# Mutations in a minibinder against Darcynin 1

The target was Darcynin 1, a bacterial protein, and the binder was an 81-residue minibinder.

Target sequence: MNHCFLMVQVLPAWLRLSRSERNRLFESEVLSLLPKHPGVSLRHFDCEAYTALCSDVLMLAVPDARALHFFVEALKDSALITEPYFEIRQIIPAWEDGFRAYEAGQEPKVMP

Starting binder: GKYATVVAVFQRENGEIVALDLFKIKEADEEAVEKAEELVRKHAKEKGYRIYSIDVEEFDTKKEMNKYAKKFAPGTVKNVN

Here is the predicted structure of the unmutated complex.
């Protein structure tokens, strides 16, 4: 299973919205994508208090690079990005524990 | 006369957002909204999900409600009445 970390920055237009409007848009523009992209899941992290690099991280678990590609395209077409309410600062694909998988492939098998 | 949606978002214990349901209500009153919320709690219990949020949105017309619901996958959209 592959992961992707989306570093996003909240923009002033989002900050002018009410809490109700923010909830509605997050649901209708982001969370509504999850059923449309099988195998993609999301965790949301607030990081604005700790870094100036971005306000939020969306951690995606994805089945493969094709699924990641389609999800990110759909997200970029959403009102969240096109109005814009958020700006994508970084897209960081990653392989959980990828070094361990590499090491396992490097060790020769000695058969009895 | 009044139309509404109830959107529920579900989350695993580890914080992973996994599902959502949208309930359409074509004669929205307190009883109809409470029924939708009860269905949400039942679904969460059956799946072992946490409820991330429950949000109610009101609409003047059925057309406006259906336009909003159209943003969601057909399998997530349900009718209360």
């Amino acid at each position: 299973m592959n992961h992707c970390f989306l570093m996003v920055q909240v923009l002033p237009a989002w900050l002018r919205l009410s809490r109700s409007e923010r909830n509605r848009l997050f649901e209708s523009e982001v969370l509504s994508l999850l059923p449309k992209h099988p195998g993609v899941s999301l965790r949301h992290f607030d990081c604005e208090a700790y870094t100036a690099l971005c306000s939020d991280v969306l951690m995606l678990a994805v089945p493969d690079a094709r699924a990641l590609h389609f999800f990110v395209e759909a997200l970029k077409d959403s009102a969240l990005i096109t109005e814009p309410y958020f700006e994508i600062r970084q897209i960081i694909p990653a392989w959980e524990d990828g070094f361990r998988a590499y090491e396992a492939g490097q060790e020769p098998k000695v058969m009895p | 006369g009044k139309y509404a949606t109830v959107v529920a978002v579900f989350q695993r214990e580890n914080g992973e957002i996994v599902a959502l349901d949208l309930f359409k209500i074509k004669e929205a009153d307190e009883e109809a909204v409470e029924k939708a919320e009860e269905l949400v709690r039942k679904h969460a219990k059956e799946k072992g999900y946490r409820i991330y949020s429950i949000d109610v949105e009101e609409f003047d017309t059925k057309k406006e409600m259906n336009k909003y619901a159209k943003k969601f996958a057909p399998g997530t959209v349900k009718n209360v009445n």

The target's site combined a helical stretch, running from charged Arg24, Glu27 and Glu29 to nonpolar Leu31, Leu34 and Pro35, with a strand carrying Ser41, Leu42 and Arg43. The binder paired its second strand with that strand and covered the helical stretch with its sheet, second helix and following loop.

All structures and effects on binding came from computation, not experiment. Each variant carried binder mutations made on the current lead, the best design up to that point.

## Tyr68→Ser + Ala73→Trp

Tyr68, in the second helix, rested on target Arg24 and Ser28, while loop residue Ala73 grazed target Pro35 and Lys36. The variant showed reduced predicted binding. Trp73 packed against the latter pair, but Ser68 made no lasting contact, so the gain may not have covered the loss.

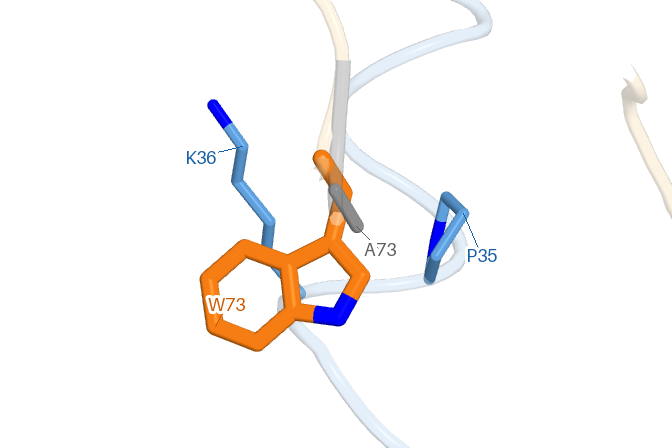
Ala73→Trp beside target Pro35 and Lys36, with the old side chain gray, the new one orange and target residues blue. Dashes in these pictures mark polar contacts in a single prediction; the text follows the consensus of the predictions, so the two can differ.

## Tyr52→Phe + Phe72→Val

Third-strand Tyr52 brushed target Phe26, and loop residue Phe72 lay across target Glu27, Ser28 and Ser32. This variant was predicted to associate far less readily than the current lead. No reliable complex emerged. Losing the broad ring at 72 was a plausible cause, though not an isolated one.

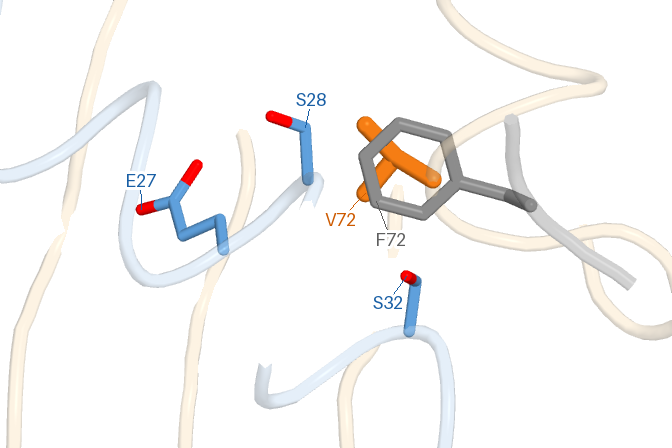
Phe72→Val with target Glu27, Ser28 and Ser32.

## Lys71→His + Ala73→Gln

Second-helix Lys71 touched target Ser28, formed a salt bridge with Glu29 and hydrogen-bonded through its backbone to Lys36, near binder Ala73. Predicted binding was down. Gln73 packed against target Pro35 and Lys36, but His71 kept only the Ser28 contact, suggesting that the lost polar interactions mattered.

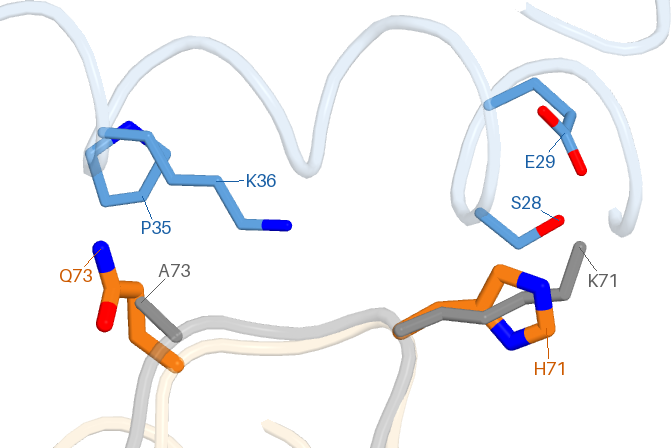
Lys71→His + Ala73→Gln with target Ser28, Glu29, Pro35 and Lys36.

## Glu16→Ile + Ala73→Glu

Second-strand Glu16 hydrogen-bonded to target Ser41 and lay against Arg43, while binder Ala73 skimmed target Pro35 and Lys36. The variant showed greatly reduced binding in the model and could not be placed with confidence. Isoleucine's inability to form a side-chain hydrogen bond may have contributed.

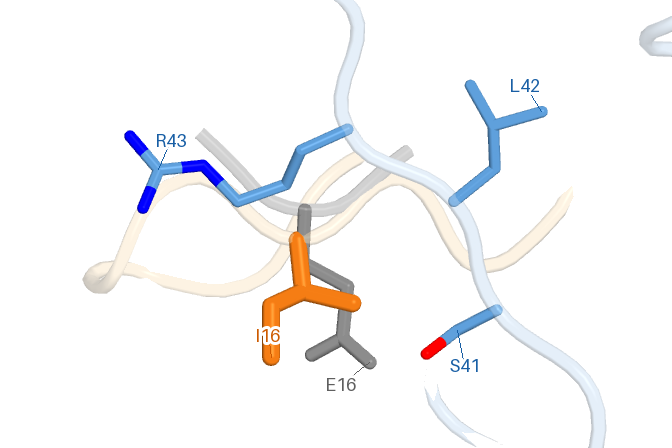
Glu16→Ile with target Ser41, Leu42 and Arg43.

## Asp29→Thr + Phe59→Trp

Neither loop residue Asp29 nor third-strand Phe59 touched the target consistently. The variant was expected to associate more readily and became the current lead. Trp59 reached target Arg24, and binder Tyr68 gained a hydrogen bond to target Glu27. A larger ring against arginine probably helped, although Thr29, still out of contact, could have contributed.

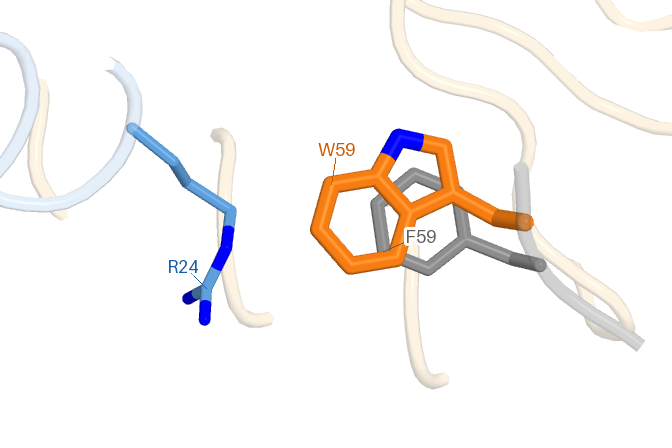
Phe59→Trp with target Arg24.

## Ile17→Trp + Leu20→Phe

On the second strand, Ile17 contacted target Leu31 and Leu34 and paired backbones with Leu42; binder Leu20 met target Leu31 and Pro35. Computed binding was sharply down. Trp17 kept the pairing and reached target Phe26 and His44 but left Leu34, while Phe20 traded target Leu31 for Ser32. The rings perhaps fitted this patch less snugly.

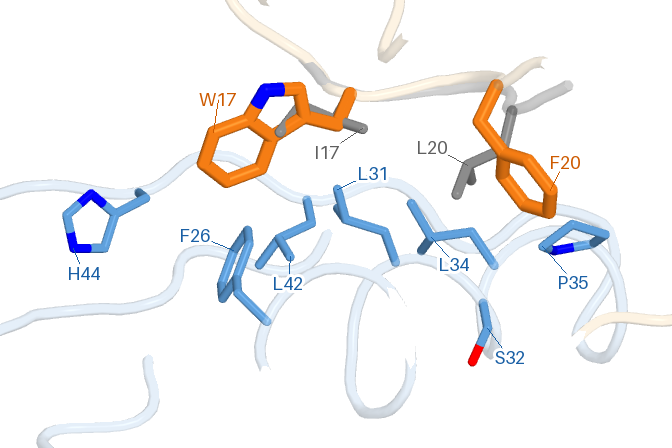
Ile17→Trp + Leu20→Phe with target Phe26, Leu31, Leu34, Pro35 and His44.

## Ala19→Thr

Second-strand Ala19 had no stable target contact. The variant showed greatly improved predicted binding and became the current lead. Thr19 only grazed target Pro35. Binder Arg12 gained a hydrogen bond to target Ser41 and binder Thr76 packed against Pro35, while binder Asn14 lost its bond to target Arg43. These contacts hardly explained so large a gain; threonine's preference for strands may have steadied the sheet's edge.

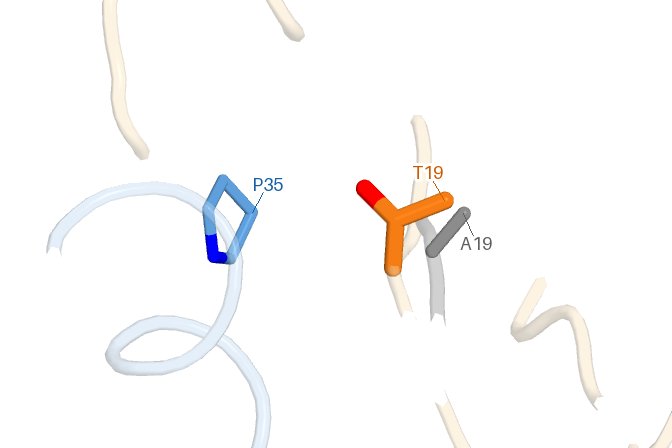
Ala19→Thr with target Pro35.

## Val18→Tyr + Lys71→Arg

Second-strand Val18 lightly touched target Leu34, Val40 and Ser41, and binder Lys71 bridged to target Glu29. The variant was modelled as associating far less readily. Arg71 kept the bridge and Tyr18 remained peripheral, while binder Leu20 lost target Pro35. The contacts left the size of the drop unexplained.

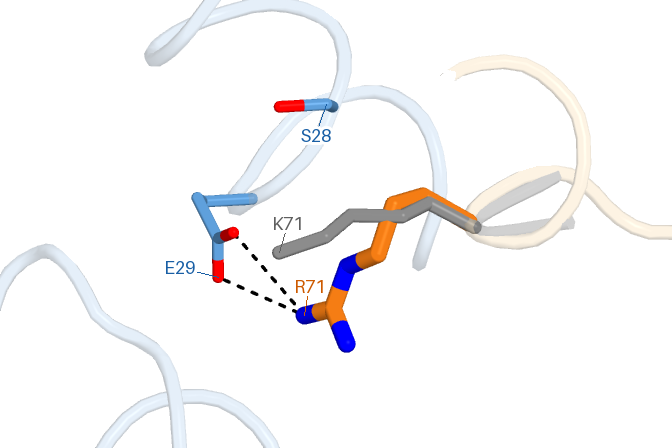
Lys71→Arg with target Ser28 and Glu29.

## Arg12→Val + Glu16→Asp

First-strand Arg12 and second-strand Glu16 both hydrogen-bonded to target Ser41. Predicted binding was about flat, and the current lead stayed. Val12 lost contact, but Asp16 retained the bond and the packing against target Ser41 and Arg43, suggesting that one partner for the serine sufficed.

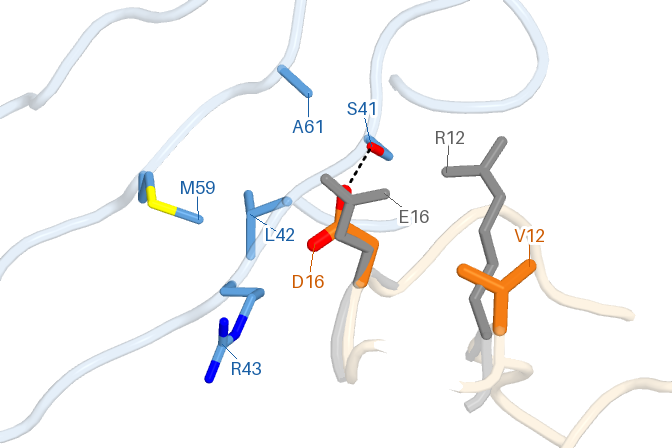
Arg12→Val + Glu16→Asp with target Ser41, Leu42 and Arg43.

## Arg12→Lys + Leu20→Pro

Arg12 bonded to target Ser41, and Leu20 covered target Leu31, Ser32 and Pro35. The variant showed much weaker predicted binding. Lys12 lost contact and Pro20 kept only Leu31. Despite some gains elsewhere, binder Glu16, Ile17 and Trp59 also lost packing. Proline, which lacks a backbone amide hydrogen, probably distorted the strand.

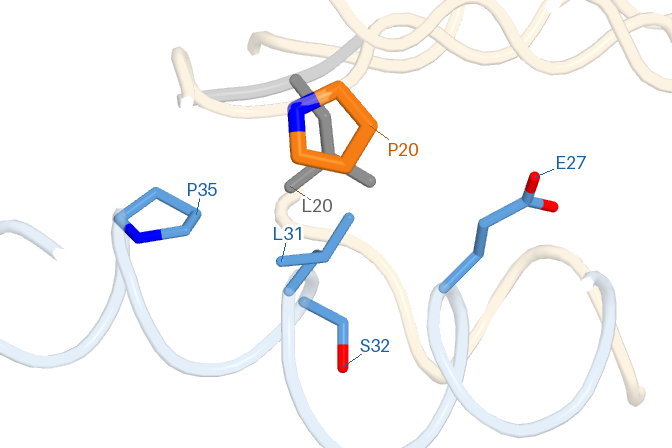
Leu20→Pro with target Glu27, Leu31, Ser32 and Pro35.

## Val40→Ala + Glu57→Tyr

Val40, in the binder's first helix, made no steady contact; third-strand Glu57 hydrogen-bonded to target Ser20 and formed a salt bridge with Arg24. The variant was predicted to associate more readily and became the current lead. Tyr57 packed against target Arg24 and Glu27, hydrogen-bonding to the former's backbone and replacing binder Tyr68 as Glu27's partner. Added packing and less negative charge near Glu27 were likely reasons, though Ala40 was never tested separately.

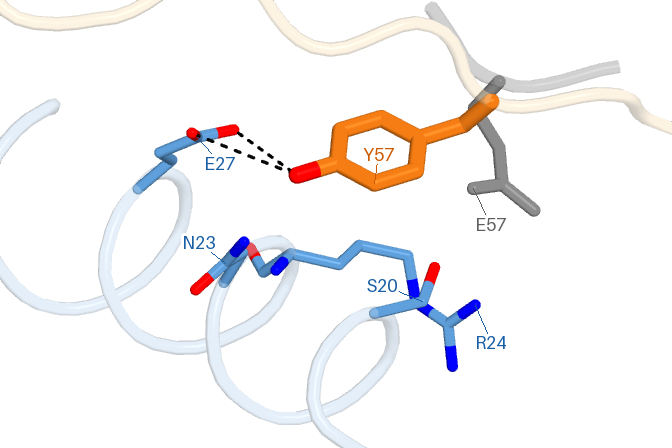
Glu57→Tyr with target Ser20, Asn23, Arg24 and Glu27.

## Asp55→Arg + Tyr57→Thr

Third-strand Asp55 sat against the like-charged target Glu27, which Tyr57 also engaged. Computed binding was down. Arg55 formed a salt bridge with Glu27, but Thr57 touched only target Arg24, and binder Leu20 lost some packing. Better charge pairing apparently did not offset these losses.

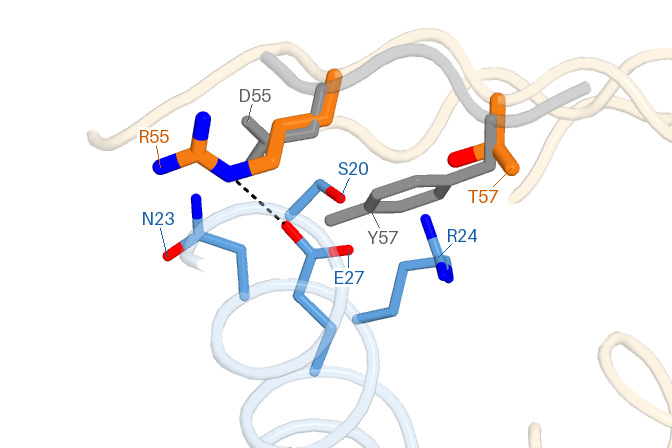
Asp55→Arg + Tyr57→Thr with target Asn23, Arg24 and Glu27.

## Ile17→Met

Ile17 nestled among target Leu31, Leu34 and Leu42. The variant showed essentially unchanged predicted binding and was not kept. Met17 preserved the backbone pairing and exchanged target Leu34 for Arg43, suggesting that a flexible nonpolar chain could serve here too.

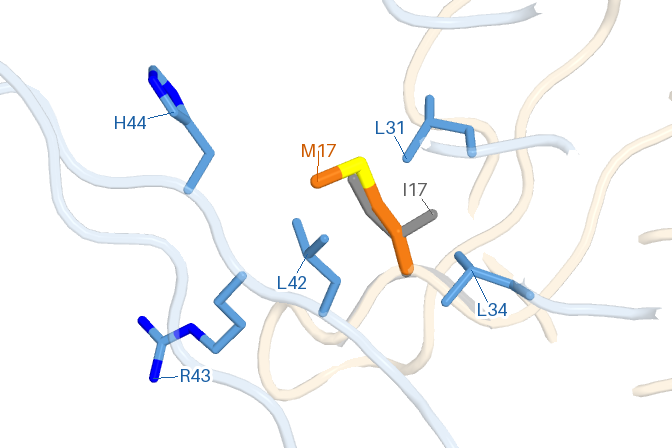
Ile17→Met with target Leu31, Leu34, Leu42 and Arg43.

## Tyr68→His

Tyr68 lay against target Arg24 and Ser28 and hydrogen-bonded to the Arg24 backbone. The variant was expected to associate about as readily as the current lead, which stayed. His68 kept only the Arg24 packing, so tyrosine's other contacts seemed dispensable in this background.

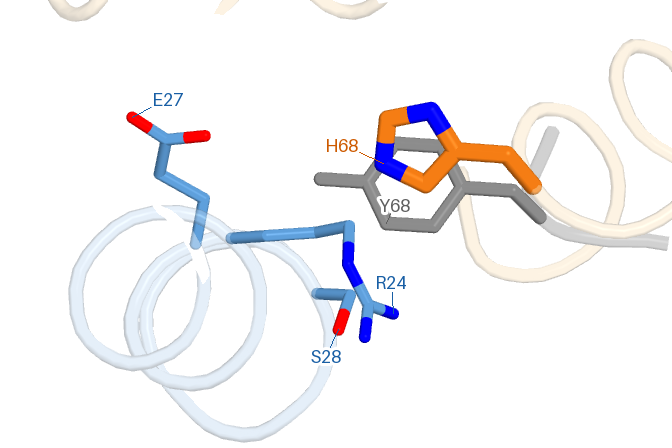
Tyr68→His with target Arg24, Glu27 and Ser28.

## Val18→Asp + Tyr57→Ile

Val18 skimmed target Leu34, Val40 and Ser41, while binder Tyr57 bonded to target Arg24 and Glu27. Modelled binding was down. Ile57 retained only packing against Arg24. Asp18 met target Ser41, while binder Ile17 lost packing against target Leu31 and Leu42. Either disturbance could have been responsible.

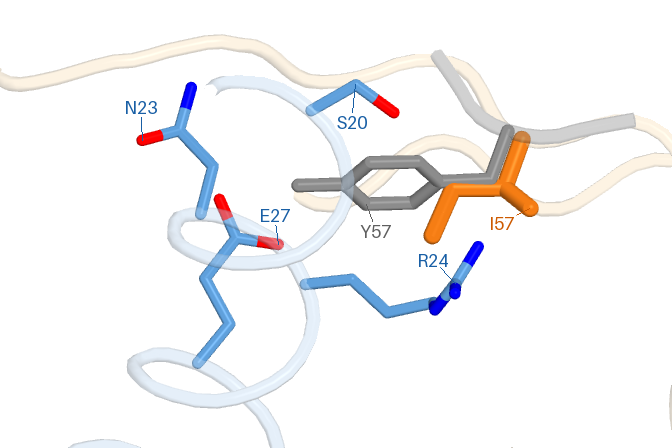
Tyr57→Ile with target Ser20, Asn23, Arg24 and Glu27.

## Val7→Lys + Phe72→Asn

First-strand Val7 and loop residue Phe72 both rested on target Glu27. The variant showed severely reduced predicted binding, with no dependable bound structure. This echoed the earlier replacement of Phe72 and pointed to its ring, although Lys7 might also have interfered.

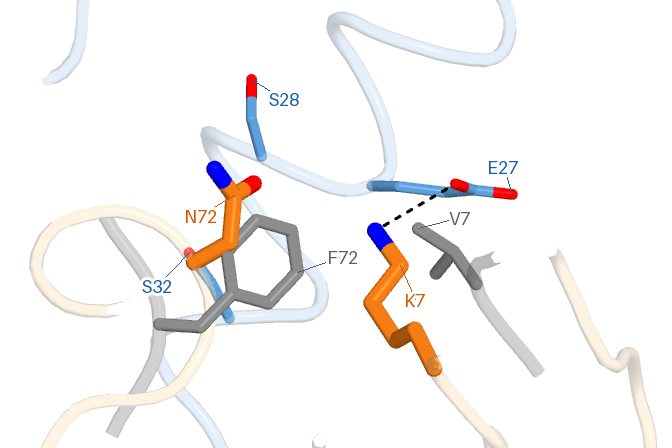
Val7→Lys + Phe72→Asn with target Glu27, Ser28 and Ser32.

## Val7→Arg + Tyr68→Gln

Val7 touched target Glu27, and Tyr68 touched target Arg24 and Ser28. The variant was predicted to associate less readily. Arg7 formed a salt bridge with Glu27 and Gln68 hydrogen-bonded to Arg24, but binder Leu20 and Lys71 lost packing. The long arginine may have crowded the interface.

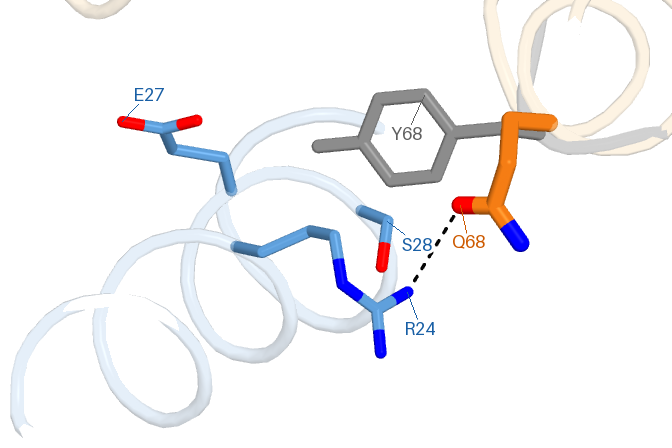
Tyr68→Gln with target Arg24, Glu27 and Ser28.

## Glu16→Val + Lys71→Glu

Glu16 engaged target Ser41 and Arg43, and Lys71 paired with target Glu29. Predicted binding was down. Val16 kept only packing against Ser41, and Glu71 put a negative charge beside Glu29. Both the missing hydrogen bond and the repulsion plausibly contributed.

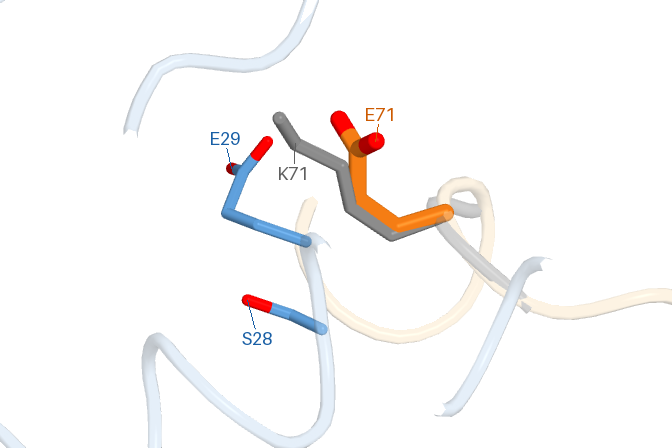
Lys71→Glu with target Ser28 and Glu29.

## Val18→Leu + Tyr68→Gln

Val18 brushed target Leu34, Val40 and Ser41, while binder Tyr68 rested on target Arg24 and Ser28. The variant showed roughly unchanged computed binding and was not kept. Both new residues made only glancing contacts. Tolerance of Gln68 here suggested that Arg7 had caused the loss when paired with it.

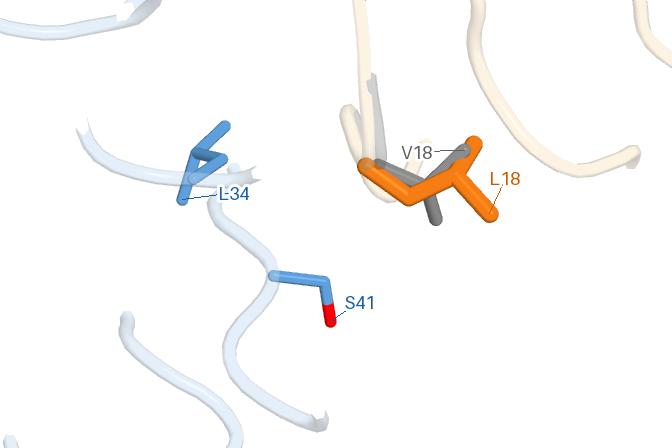
Val18→Leu with target Leu34 and Ser41.

## Ala19→Thr + Asp29→Thr + Val40→Ala + Glu57→Tyr + Phe59→Trp

The best design overall carried these five mutations. Its predicted binding was far better than that of the starting binder, and its interface was modelled with confidence.

Final binder: GKYATVVAVFQRENGEIVTLDLFKIKEATEEAVEKAEELARKHAKEKGYRIYSIDVYEWDTKKEMNKYAKKFAPGTVKNVN

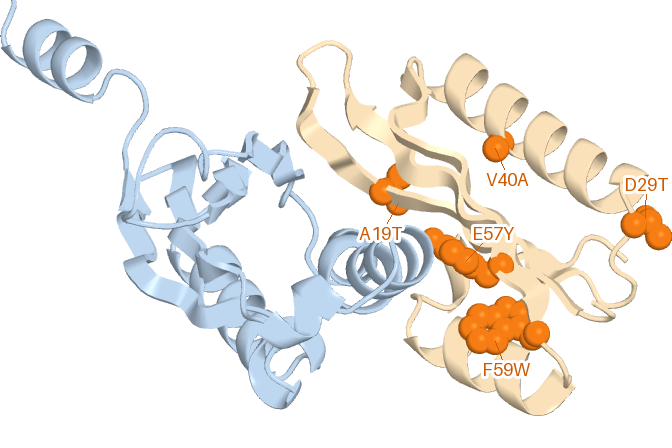
The final complex, with the target pale blue, the binder pale orange and side chains that differ from the start as orange spheres.

## What the predictions favored

Along the target's strand and nonpolar patch, the predictions favored a paired binder strand with an acidic residue at 16 for target Ser41, isoleucine or methionine at 17, threonine at 19 and leucine at 20. Thr19 gave the only gain traced to a single mutation.

Against target Arg24 and Glu27, they favored aromatic binder residues: Tyr57, which both packed and hydrogen-bonded, Trp59 and Phe72. They also preferred compact Val7, and Lys71 opposite target Glu29. Binder positions 12 and 68 tolerated some substitutions in later leads.

The predictions argued against proline at binder position 20, bulky rings at 17 and 20 together, nonpolar residues at 16, smaller residues at 57 or 72, and an acid at 71. Arginines at 7 or 55 reached target Glu27 without rescuing their variants. These cautions came from paired mutations, so each position's share remained an inference.